Editing a nanobody against a bacterial DUF4258 domain-containing protein

Target, the DUF4258 domain-containing protein: MVDIETIQKRVQDGNYLVKSHAIIHALKEGFERQHIIEAVLNGKIIEEYPDSERVLICGNAILAKDVDIYLHVVCEYADPVYIEFVTAYIPDEIEWEKPPFKRRKR

Starting nanobody, numbered sequentially along its chain: QVQLVESGGGLVQAGGSLRLSCAASRSDFIINIMGWYRQAPGKQRELVADISSDGATDYADSVKGRFTIARDNAKNTAYLQMNSLKPEDTAVYYCNALSFSRRPEDLWGQGTQVTVSS

Predicted structure:
Amino acid sequence: MVDIETIQKRVQDGNYLVKSHAIIHALKEGFERQHIIEAVLNGKIIEEYPDSERVLICGNAILAKDVDIYLHVVCEYADPVYIEFVTAYIPDEIEWEKPPFKRRKR
Amino acid sequence: QVQLVESGGGLVQAGGSLRLSCAASRSDFIINIMGWYRQAPGKQRELVADISSDGATDYADSVKGRFTIARDNAKNTAYLQMNSLKPEDTAVYYCNALSFSRRPEDLWGQGTQVTVSS
């Protein structure tokens, strides 16, 4: 099991990779690689998927002066050195609370 | 509950081809990323290829130019065409599906053995 501090330390040390899926999807949604990293560095783990060695991180990113968003980032921690960011997206308000740290109950 | 149904593995001679399929048991929502990981005995599971619902693909360096991944979004089904197979491609291939638009789901198939003989 990984914790948020370990992920953030690896990012700060440059021991991470961002998959092309994450970058391409970010551009379609109006954010960039730098916003993914920003959200991870101020975020926290909100869900865990241990069978895949993945976690879901929720954090905030600043797009412009006075414009910020919450992002969800899927992070894979299987590699002993590198953290891999599999994808990132703007959370759906139907499925997630505001702020989007918790799923809405049905 | 969504389940993944895998098919297409088996034994093949080096230089041969196989096509793997992975279908989600439901099609009433979009699986955002589908793909295959493989694991040989004594090794870590590694990504082979994946494809997003938008059509973006990623391949391991060891399979680029030999494997092609595709999907049919209407059926939530992915296909892996494996050409020019080598003995080092021998592994159990696991389908993985990641959904995050409605309900984040990270799903794995049971695995399909691929064996490439020299």
């Amino acid at each position: 099991m990984v914790d948020i501090e370990t992920i953030q330390k690896r990012v700060q040390d440059g021991n991470y990779l961002v998959k092309s899926h994450a970058i391409i999807h970010a551009l379609k949604e109006g954010f960039e690689r730098q916003h993914i990293i920003e959200a991870v560095l101020n975020g926290k783990i909100i869900e865990e998927y241990p069978d895949s060695e993945r976690v879901l991180i929720c954090g905030n990113a600043i797009l412009a002066k006075d414009v910020d968003i919450y992002l969800h980032v899927v992070c894979e921690y299987a590699d002993p050195v590198y953290i891999e960011f599999v994808t990132a997206y703007i959370p759906d308000e139907i499925e997630w609370e505001k702020p989007p740290f918790k799923r809405r109950k049905r | 509950q969504v389940q993944l149904v895998e098919s297409g593995g088996g034994l093949v001679q080096a230089g041969g081809s196989l096509r793997l399929s992975c279908a989600a048991s439901r099609s009433d929502f979009i699986i955002n990323i589908m793909g295959w990981y493989r694991q040989a005995p004594g090794k870590q599971r590694e990504l082979v290829a994946d494809i997003s619902s938008d059509g973006a693909t990623d391949y391991a360096d060891s399979v680029k130019g030999r494997f092609t991944i595709a999907r049919d979004n209407a059926k939530n089904t992915a296909y892996l065409q494996m050409n020019s197979l080598k003995p080092e491609d021998t592994a159990v291939y696991y389908c993985n599906a990641l959904s995050f638009s409605r309900r984040p789901e990270d799903l794995w198939g049971q695995g399909t053995q691929v064996t490439v003989s020299s």

Every structure and every change in binding described here was predicted by computation, and none was measured.

1. The first variant carried D54L, in CDR2, and predicted binding was sharply reduced. Binder Asp54 had formed a hydrogen bond with target His25 and a salt bridge with target Lys28, against which it also rested. Leucine could supply neither polar interaction, which may be why the variant could not be placed reliably on the target. The starting design remained the incumbent.

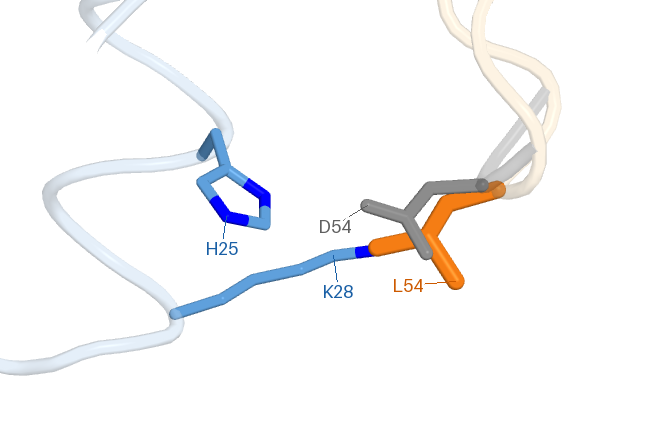
D54L laid onto the earlier pose, with the old side chain in gray, the new one in orange, and target His25 and Lys28 in blue. Here and below, any dashes link polar atoms that lie close in one sampled model; a bond that most other predictions lack is treated as absent in the text.

2. With F29L, in CDR1, the modelled interface deteriorated, and the edit was dropped. Binder Phe29 had made no consistent contact with the target, yet with leucine there the binding geometry became uncertain. The contacts did not explain this, although the ring may have helped support its own loop.

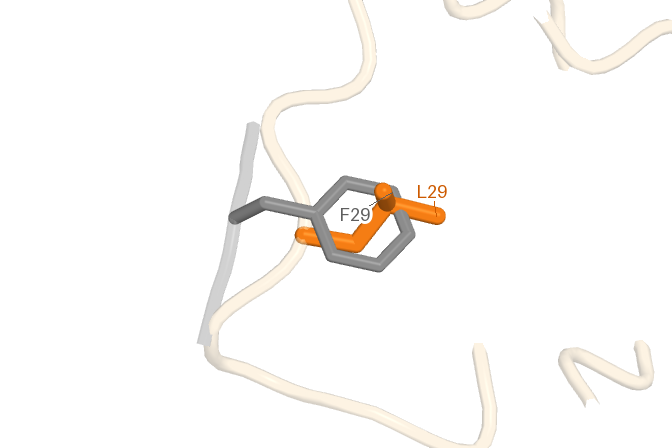
F29L, with no target residue near enough to be drawn.

3. N96D, in CDR3, reduced predicted binding and was not kept. Binder Asn96 had been hydrogen-bonded to target Arg54. An aspartate might have turned that bond into a salt bridge, but no dependable complex emerged. Perhaps this spot suited a neutral amide, which costs less to take out of water than a charged group.

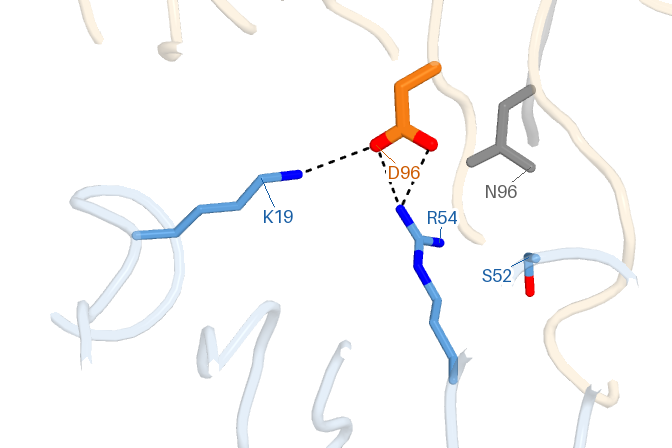
N96D with target Lys19, Ser52 and Arg54.

4. Predicted binding was reduced by R103A, in CDR3, so the arginine stayed. Binder Arg103 had sat close to the target's own Arg103, a pairing of like charges. Alanine removed that potential repulsion, yet the nanobody's placement became doubtful. The incumbent's contacts offered no explanation for the loss.

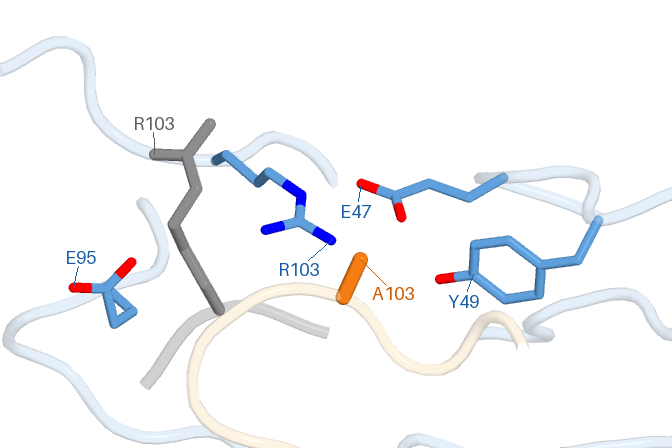
R103A laid onto the earlier pose, with target Glu47, Tyr49, Glu95 and Arg103.

5. Next came D106L, in CDR3, and the modelled interface deteriorated greatly. Binder Asp106 had lain against target Tyr49 while making a hydrogen bond to target Ser52 and a salt bridge to target Arg54. With leucine, no convincing arrangement was found, probably because a hydrocarbon could not satisfy those polar partners. The incumbent stood.

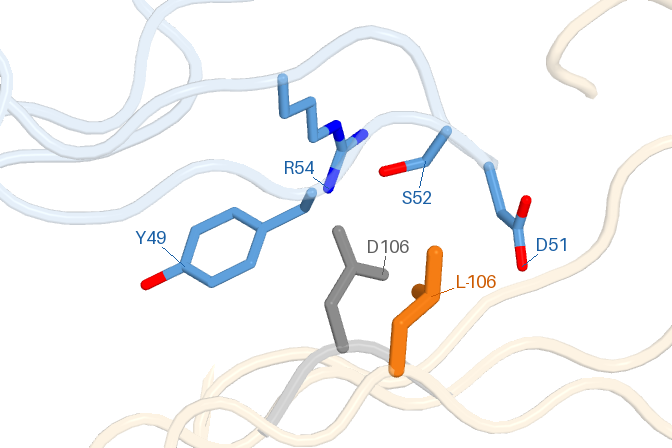
D106L among target Tyr49, Asp51, Ser52 and Arg54.

6. The CDR2 edit D58N strongly reduced predicted binding and was discarded. Binder Asp58 had rested against target Lys19 and formed a salt bridge with it. Asparagine kept nearly the same shape without the charge, and the complex became uncertain. That pointed to the negative charge as the useful feature here.

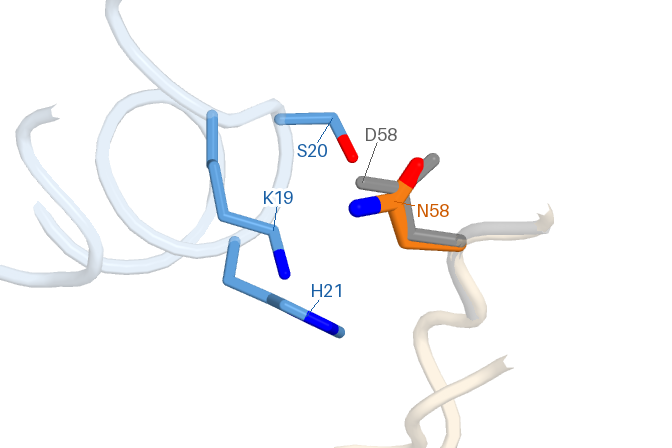
D58N superimposed on the earlier pose, with target Lys19, Ser20 and His21.

7. Under I33T, in CDR1, the modelled interface deteriorated severely. Binder Ile33 had nestled against target His21 and Thr87, whereas the threonine variant had no well-defined position on the target. Threonine is branched like isoleucine but smaller and more polar, so the loss of nonpolar surface was a likely cause. Isoleucine was retained.

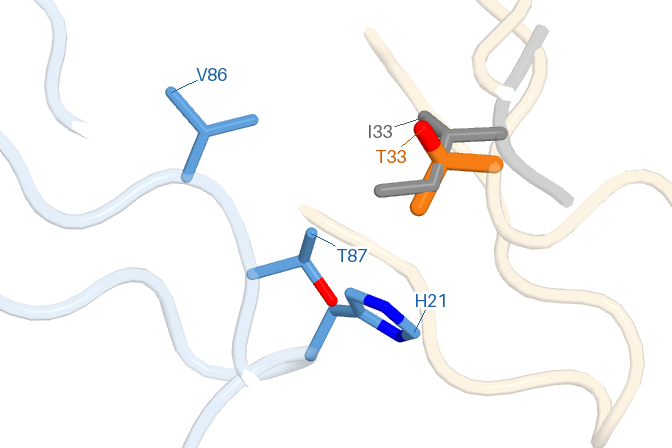
I33T beside target His21, Val86 and Thr87.

8. With P104F, in CDR3, predicted binding was greatly improved. Binder Pro104 had leaned on target Trp96 and Arg103. Phenylalanine instead lay against target Tyr49, Leu56, Val74 and Tyr89, while keeping the backbone hydrogen bond to target Arg103. The large ring apparently filled an aromatic and aliphatic patch that proline had not reached. In the framework, binder Arg45 gained a hydrogen bond to the backbone of target Ser52, and binder Trp108 lost its bond to that serine. This variant became the incumbent.

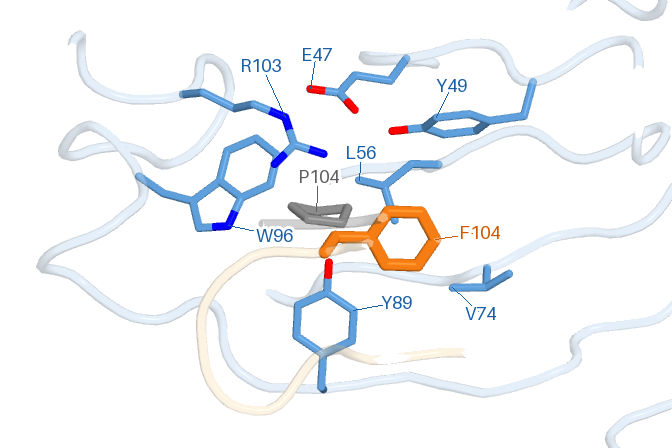
P104F with target Glu47, Tyr49, Leu56, Val74, Tyr89, Trp96 and Arg103.

9. When S53D was added in CDR2, the modelled interface improved. Binder Ser53 had lacked a regular partner on the target, and aspartate only grazed target Lys28. Farther away, binder Trp108 regained its hydrogen bond to target Ser52. A short acidic side chain near the lysine may have added some attraction, though so light a contact left the cause uncertain. The edit was carried forward, making S53D/P104F the incumbent.

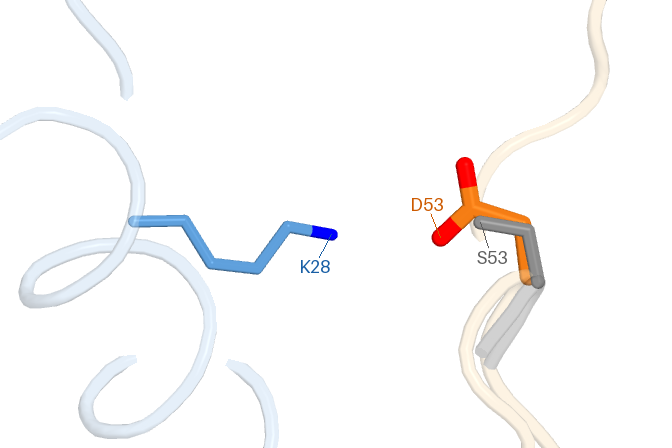
S53D next to target Lys28.

10. R103I, in CDR3, brought a large reduction in predicted binding and was rejected. In the incumbent, binder Arg103 lay against target Glu95 and formed a salt bridge with it, despite the nearby positive charges of target Arg103 and Arg106. Isoleucine merely brushed target Arg103. Binder Ala56 gained contact with target Ile24, but binder Arg45 lost its bond to the backbone of target Asp51, binder Asp58 its salt bridge to target Lys19, and binder Phe104 its contact with target Leu56. The arginine seemed to contribute more than its like-charged neighbours cost.

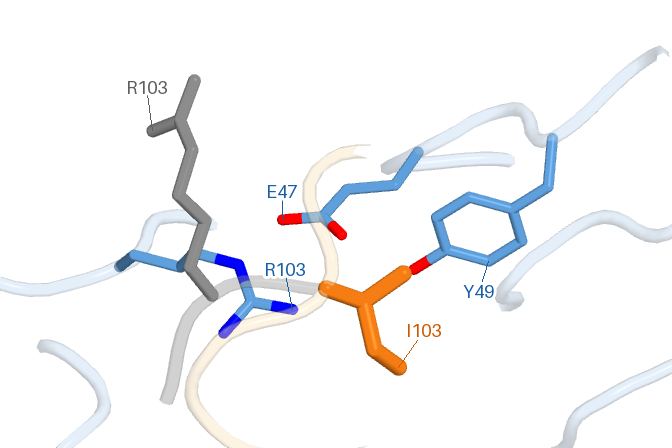
R103I with target Glu47, Tyr49 and Arg103, the old binder laid onto the new pose.

11. The modelled interface deteriorated markedly with D53E, in CDR2, and aspartate was kept. Binder Asp53 had only skimmed target Lys28. Glutamate carried the same charge on a side chain longer by a methylene group, yet gave no trustworthy binding mode. Charge alone was evidently not enough, and length or local loop geometry may have mattered.

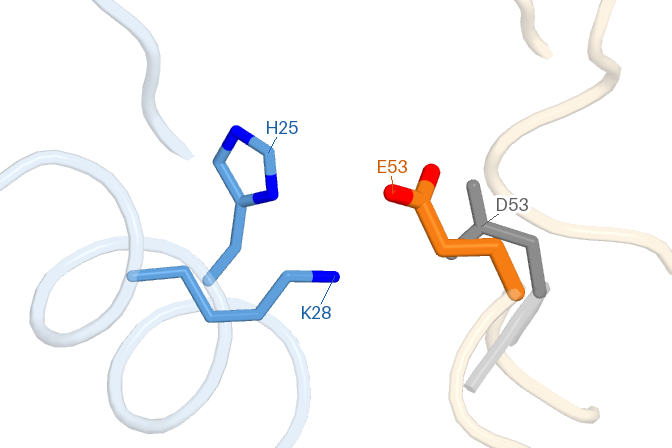
D53E laid onto the earlier pose, with target His25 and Lys28.

12. After R102S, in CDR3, predicted binding was much reduced, and the incumbent held. Binder Arg102 had made only glancing contacts with target Asp92, Glu95 and Trp96, and serine made similarly faint ones with target Glu95 and Arg103. These hardly accounted for so large an effect, but a positive charge could have attracted the acidic residues from a distance.

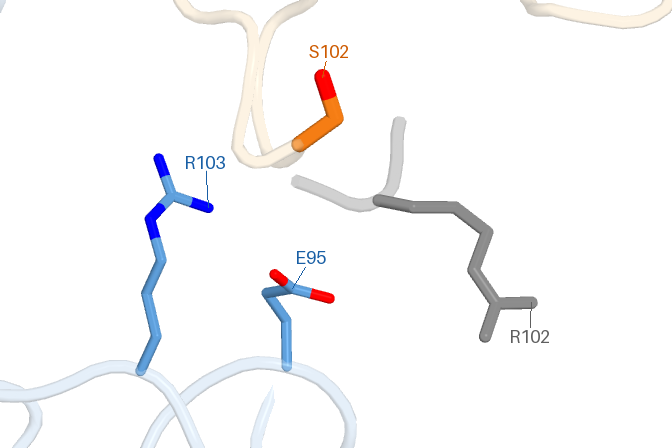
R102S with target Glu95 and Arg103, the old binder superimposed on the new pose.

13. D54A, in CDR2, reduced predicted binding steeply and was set aside. Binder Asp54 had held a salt bridge to target Lys28. The variant bound in a different orientation in the model, with Ala54 against target Glu95. Together with D54L, this suggested that the carboxylate helped fix the nanobody's position, a job that neither a small nor a larger nonpolar residue could do.

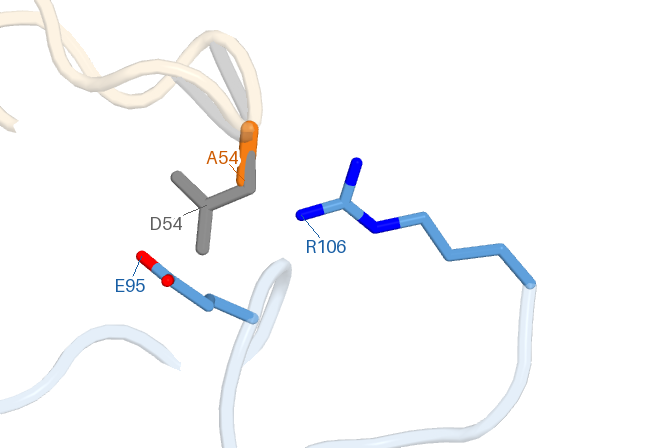
D54A with target Glu95 and Arg106, the old binder laid onto the new pose.

14. For D106F, in CDR3, the modelled interface deteriorated drastically. Binder Asp106 had supplied a hydrogen bond to target Ser52 and a salt bridge to target Arg54, and with phenylalanine the complex could not be modelled with confidence. As with leucine earlier, the likely problem was a nonpolar group facing partners that needed a polar one. The edit was dropped.

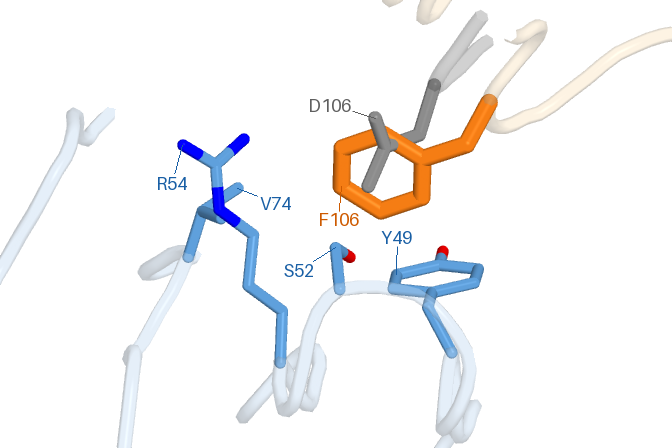
D106F among target Tyr49, Ser52, Arg54 and Val74.

15. Predicted binding was heavily reduced by R102Q, in CDR3, leaving the incumbent in place. Where binder Arg102 had lightly touched target Asp92, Glu95 and Trp96, glutamine just reached Glu95. Binder Asp58 lost its salt bridge to target Lys19, binder Trp108 lost its hydrogen bond to target Ser52, and binder Arg103 was no longer near target Arg106. Since neither a short nor a long neutral polar residue could stand in, the positive charge probably mattered.

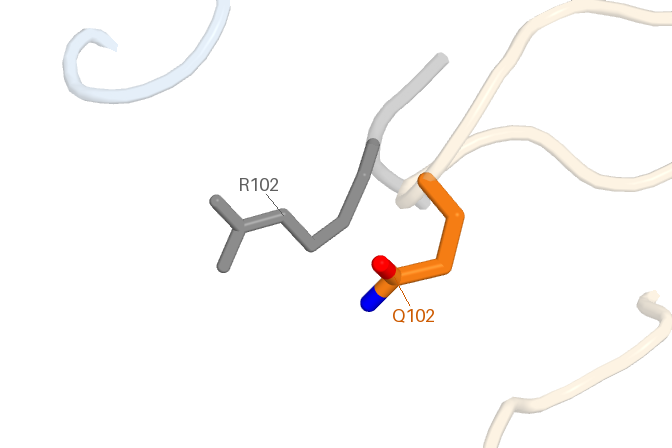
R102Q, the old binder laid onto the new pose, with no target residue close enough to be drawn.

16. With F100I, in CDR3, the modelled interface deteriorated sharply, and the edit was not adopted. Binder Phe100 had pressed against target His25, Thr87 and Tyr89. Isoleucine met the same residues, but binder Phe104 lost touch with target Leu56. The smaller, branched side chain may have covered that surface less well and altered how the rest of the loop sat.

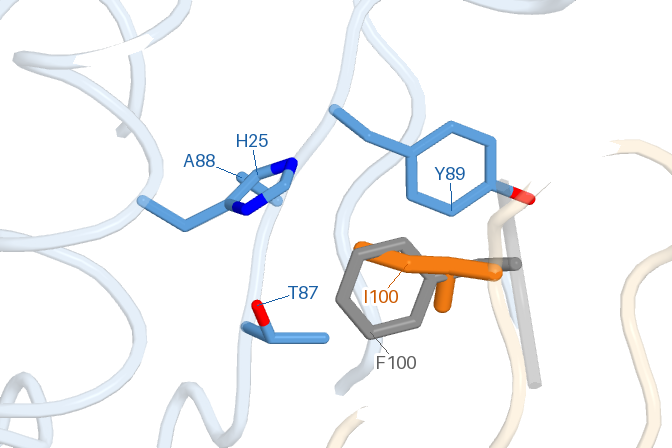
F100I with target His25, Thr87, Ala88 and Tyr89.

17. At the same position, F100R greatly reduced predicted binding. Whereas the binder's phenyl ring had rested on target His25, Thr87 and Tyr89, the arginine variant found no reliable placement. A flexible, charged side chain was presumably a poor match for a surface that accommodated a rigid, nonpolar ring. Phenylalanine stayed.

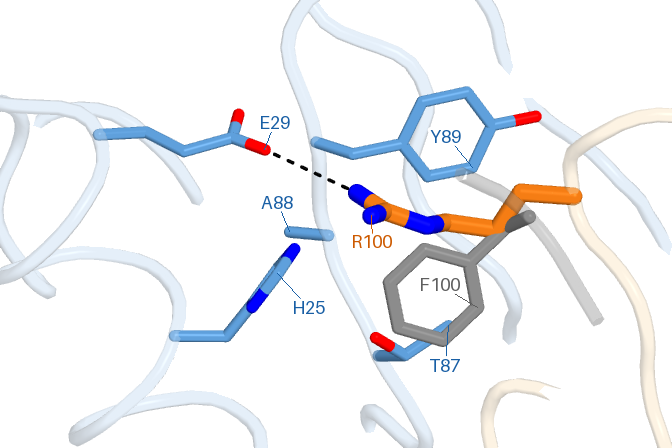
F100R with target His25, Glu29, Thr87, Ala88 and Tyr89.

18. The charge reversal R103D, in CDR3, made the modelled interface deteriorate severely and was discarded. Aspartate might have complemented target Arg103 and Arg106, but it gave up binder Arg103's salt bridge to target Glu95 and could have repelled that glutamate. The resulting complex was poorly defined. Along with the alanine and isoleucine variants, this suggested a preference for a long, positive side chain.

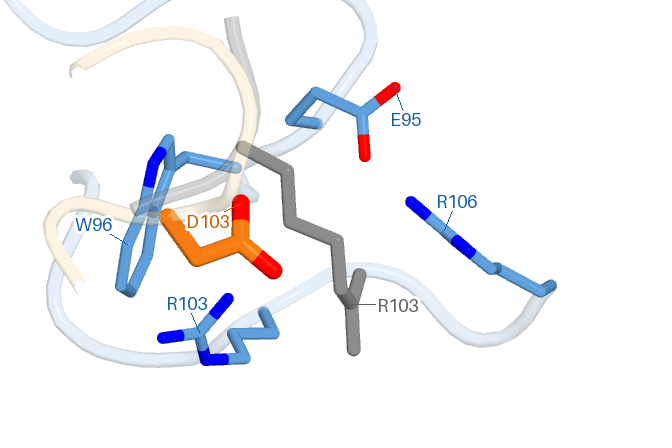
R103D laid onto the earlier pose, with target Glu95, Trp96, Arg103 and Arg106.

19. F100L, in CDR3, left predicted binding far lower, and the incumbent was retained. Like phenylalanine, leucine contacted target His25, Thr87 and Tyr89. However, binder Asp50 no longer lay against target His21, nor binder Phe104 against target Leu56. As with isoleucine, hydrophobicity alone seemed insufficient, and the flat ring may have helped seat other parts of the interface.

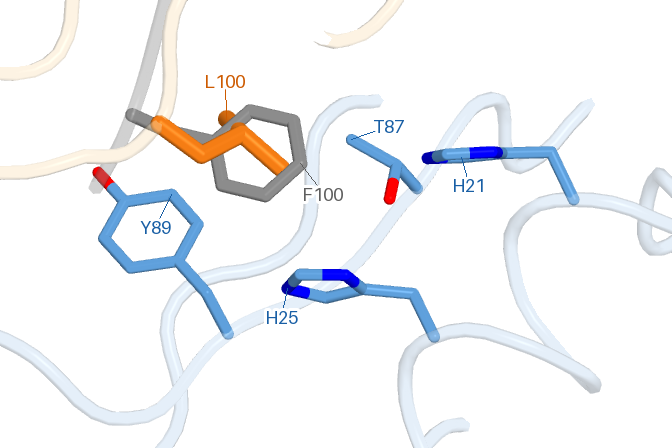
F100L with target His21, His25, Thr87 and Tyr89.

The best design overall was S53D/P104F, with a confidently modelled interface and predicted binding greatly improved over the start.

Its sequence: QVQLVESGGGLVQAGGSLRLSCAASRSDFIINIMGWYRQAPGKQRELVADISDDGATDYADSVKGRFTIARDNAKNTAYLQMNSLKPEDTAVYYCNALSFSRRFEDLWGQGTQVTVSS

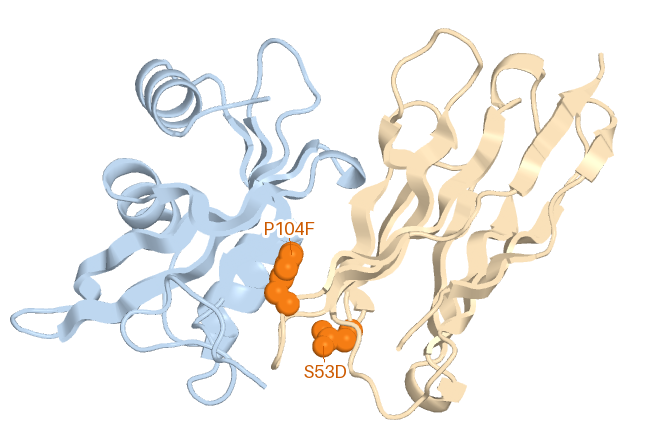
The whole final complex, with the target in pale blue, the binder in pale orange and the side chains changed by S53D/P104F as orange spheres.

Against this target, the predictions favored aromatic rings in CDR3: binder Phe104 on the patch formed by target Tyr49, Leu56, Val74 and Tyr89, and binder Phe100 on target His25, Thr87 and Tyr89. In CDR1, they preferred nonpolar Ile33 beside target His21, and they preferred binder Phe29 to leucine even without a steady target contact.

They also favored acidic binder residues facing the target's basic ones, with Asp54 at target Lys28, Asp58 at target Lys19, and Asp106 at target Arg54 and neighbouring Ser52. At binder position 53, aspartate did better than serine or glutamate, whereas position 96 did better as neutral asparagine. Binder Arg102 and Arg103 suited the target loop around Glu95. Binder Asp50 and the framework residues Tyr37, Arg45 and Trp108 added polar contacts, but were never edited, so their importance went untested.

The predictions argued against replacing the salt-bridging aspartates with neutral or hydrophobic residues, exchanging the ring of binder Phe100 for an aliphatic or charged side chain, and removing a CDR3 arginine merely because its contacts looked faint or a like charge lay nearby.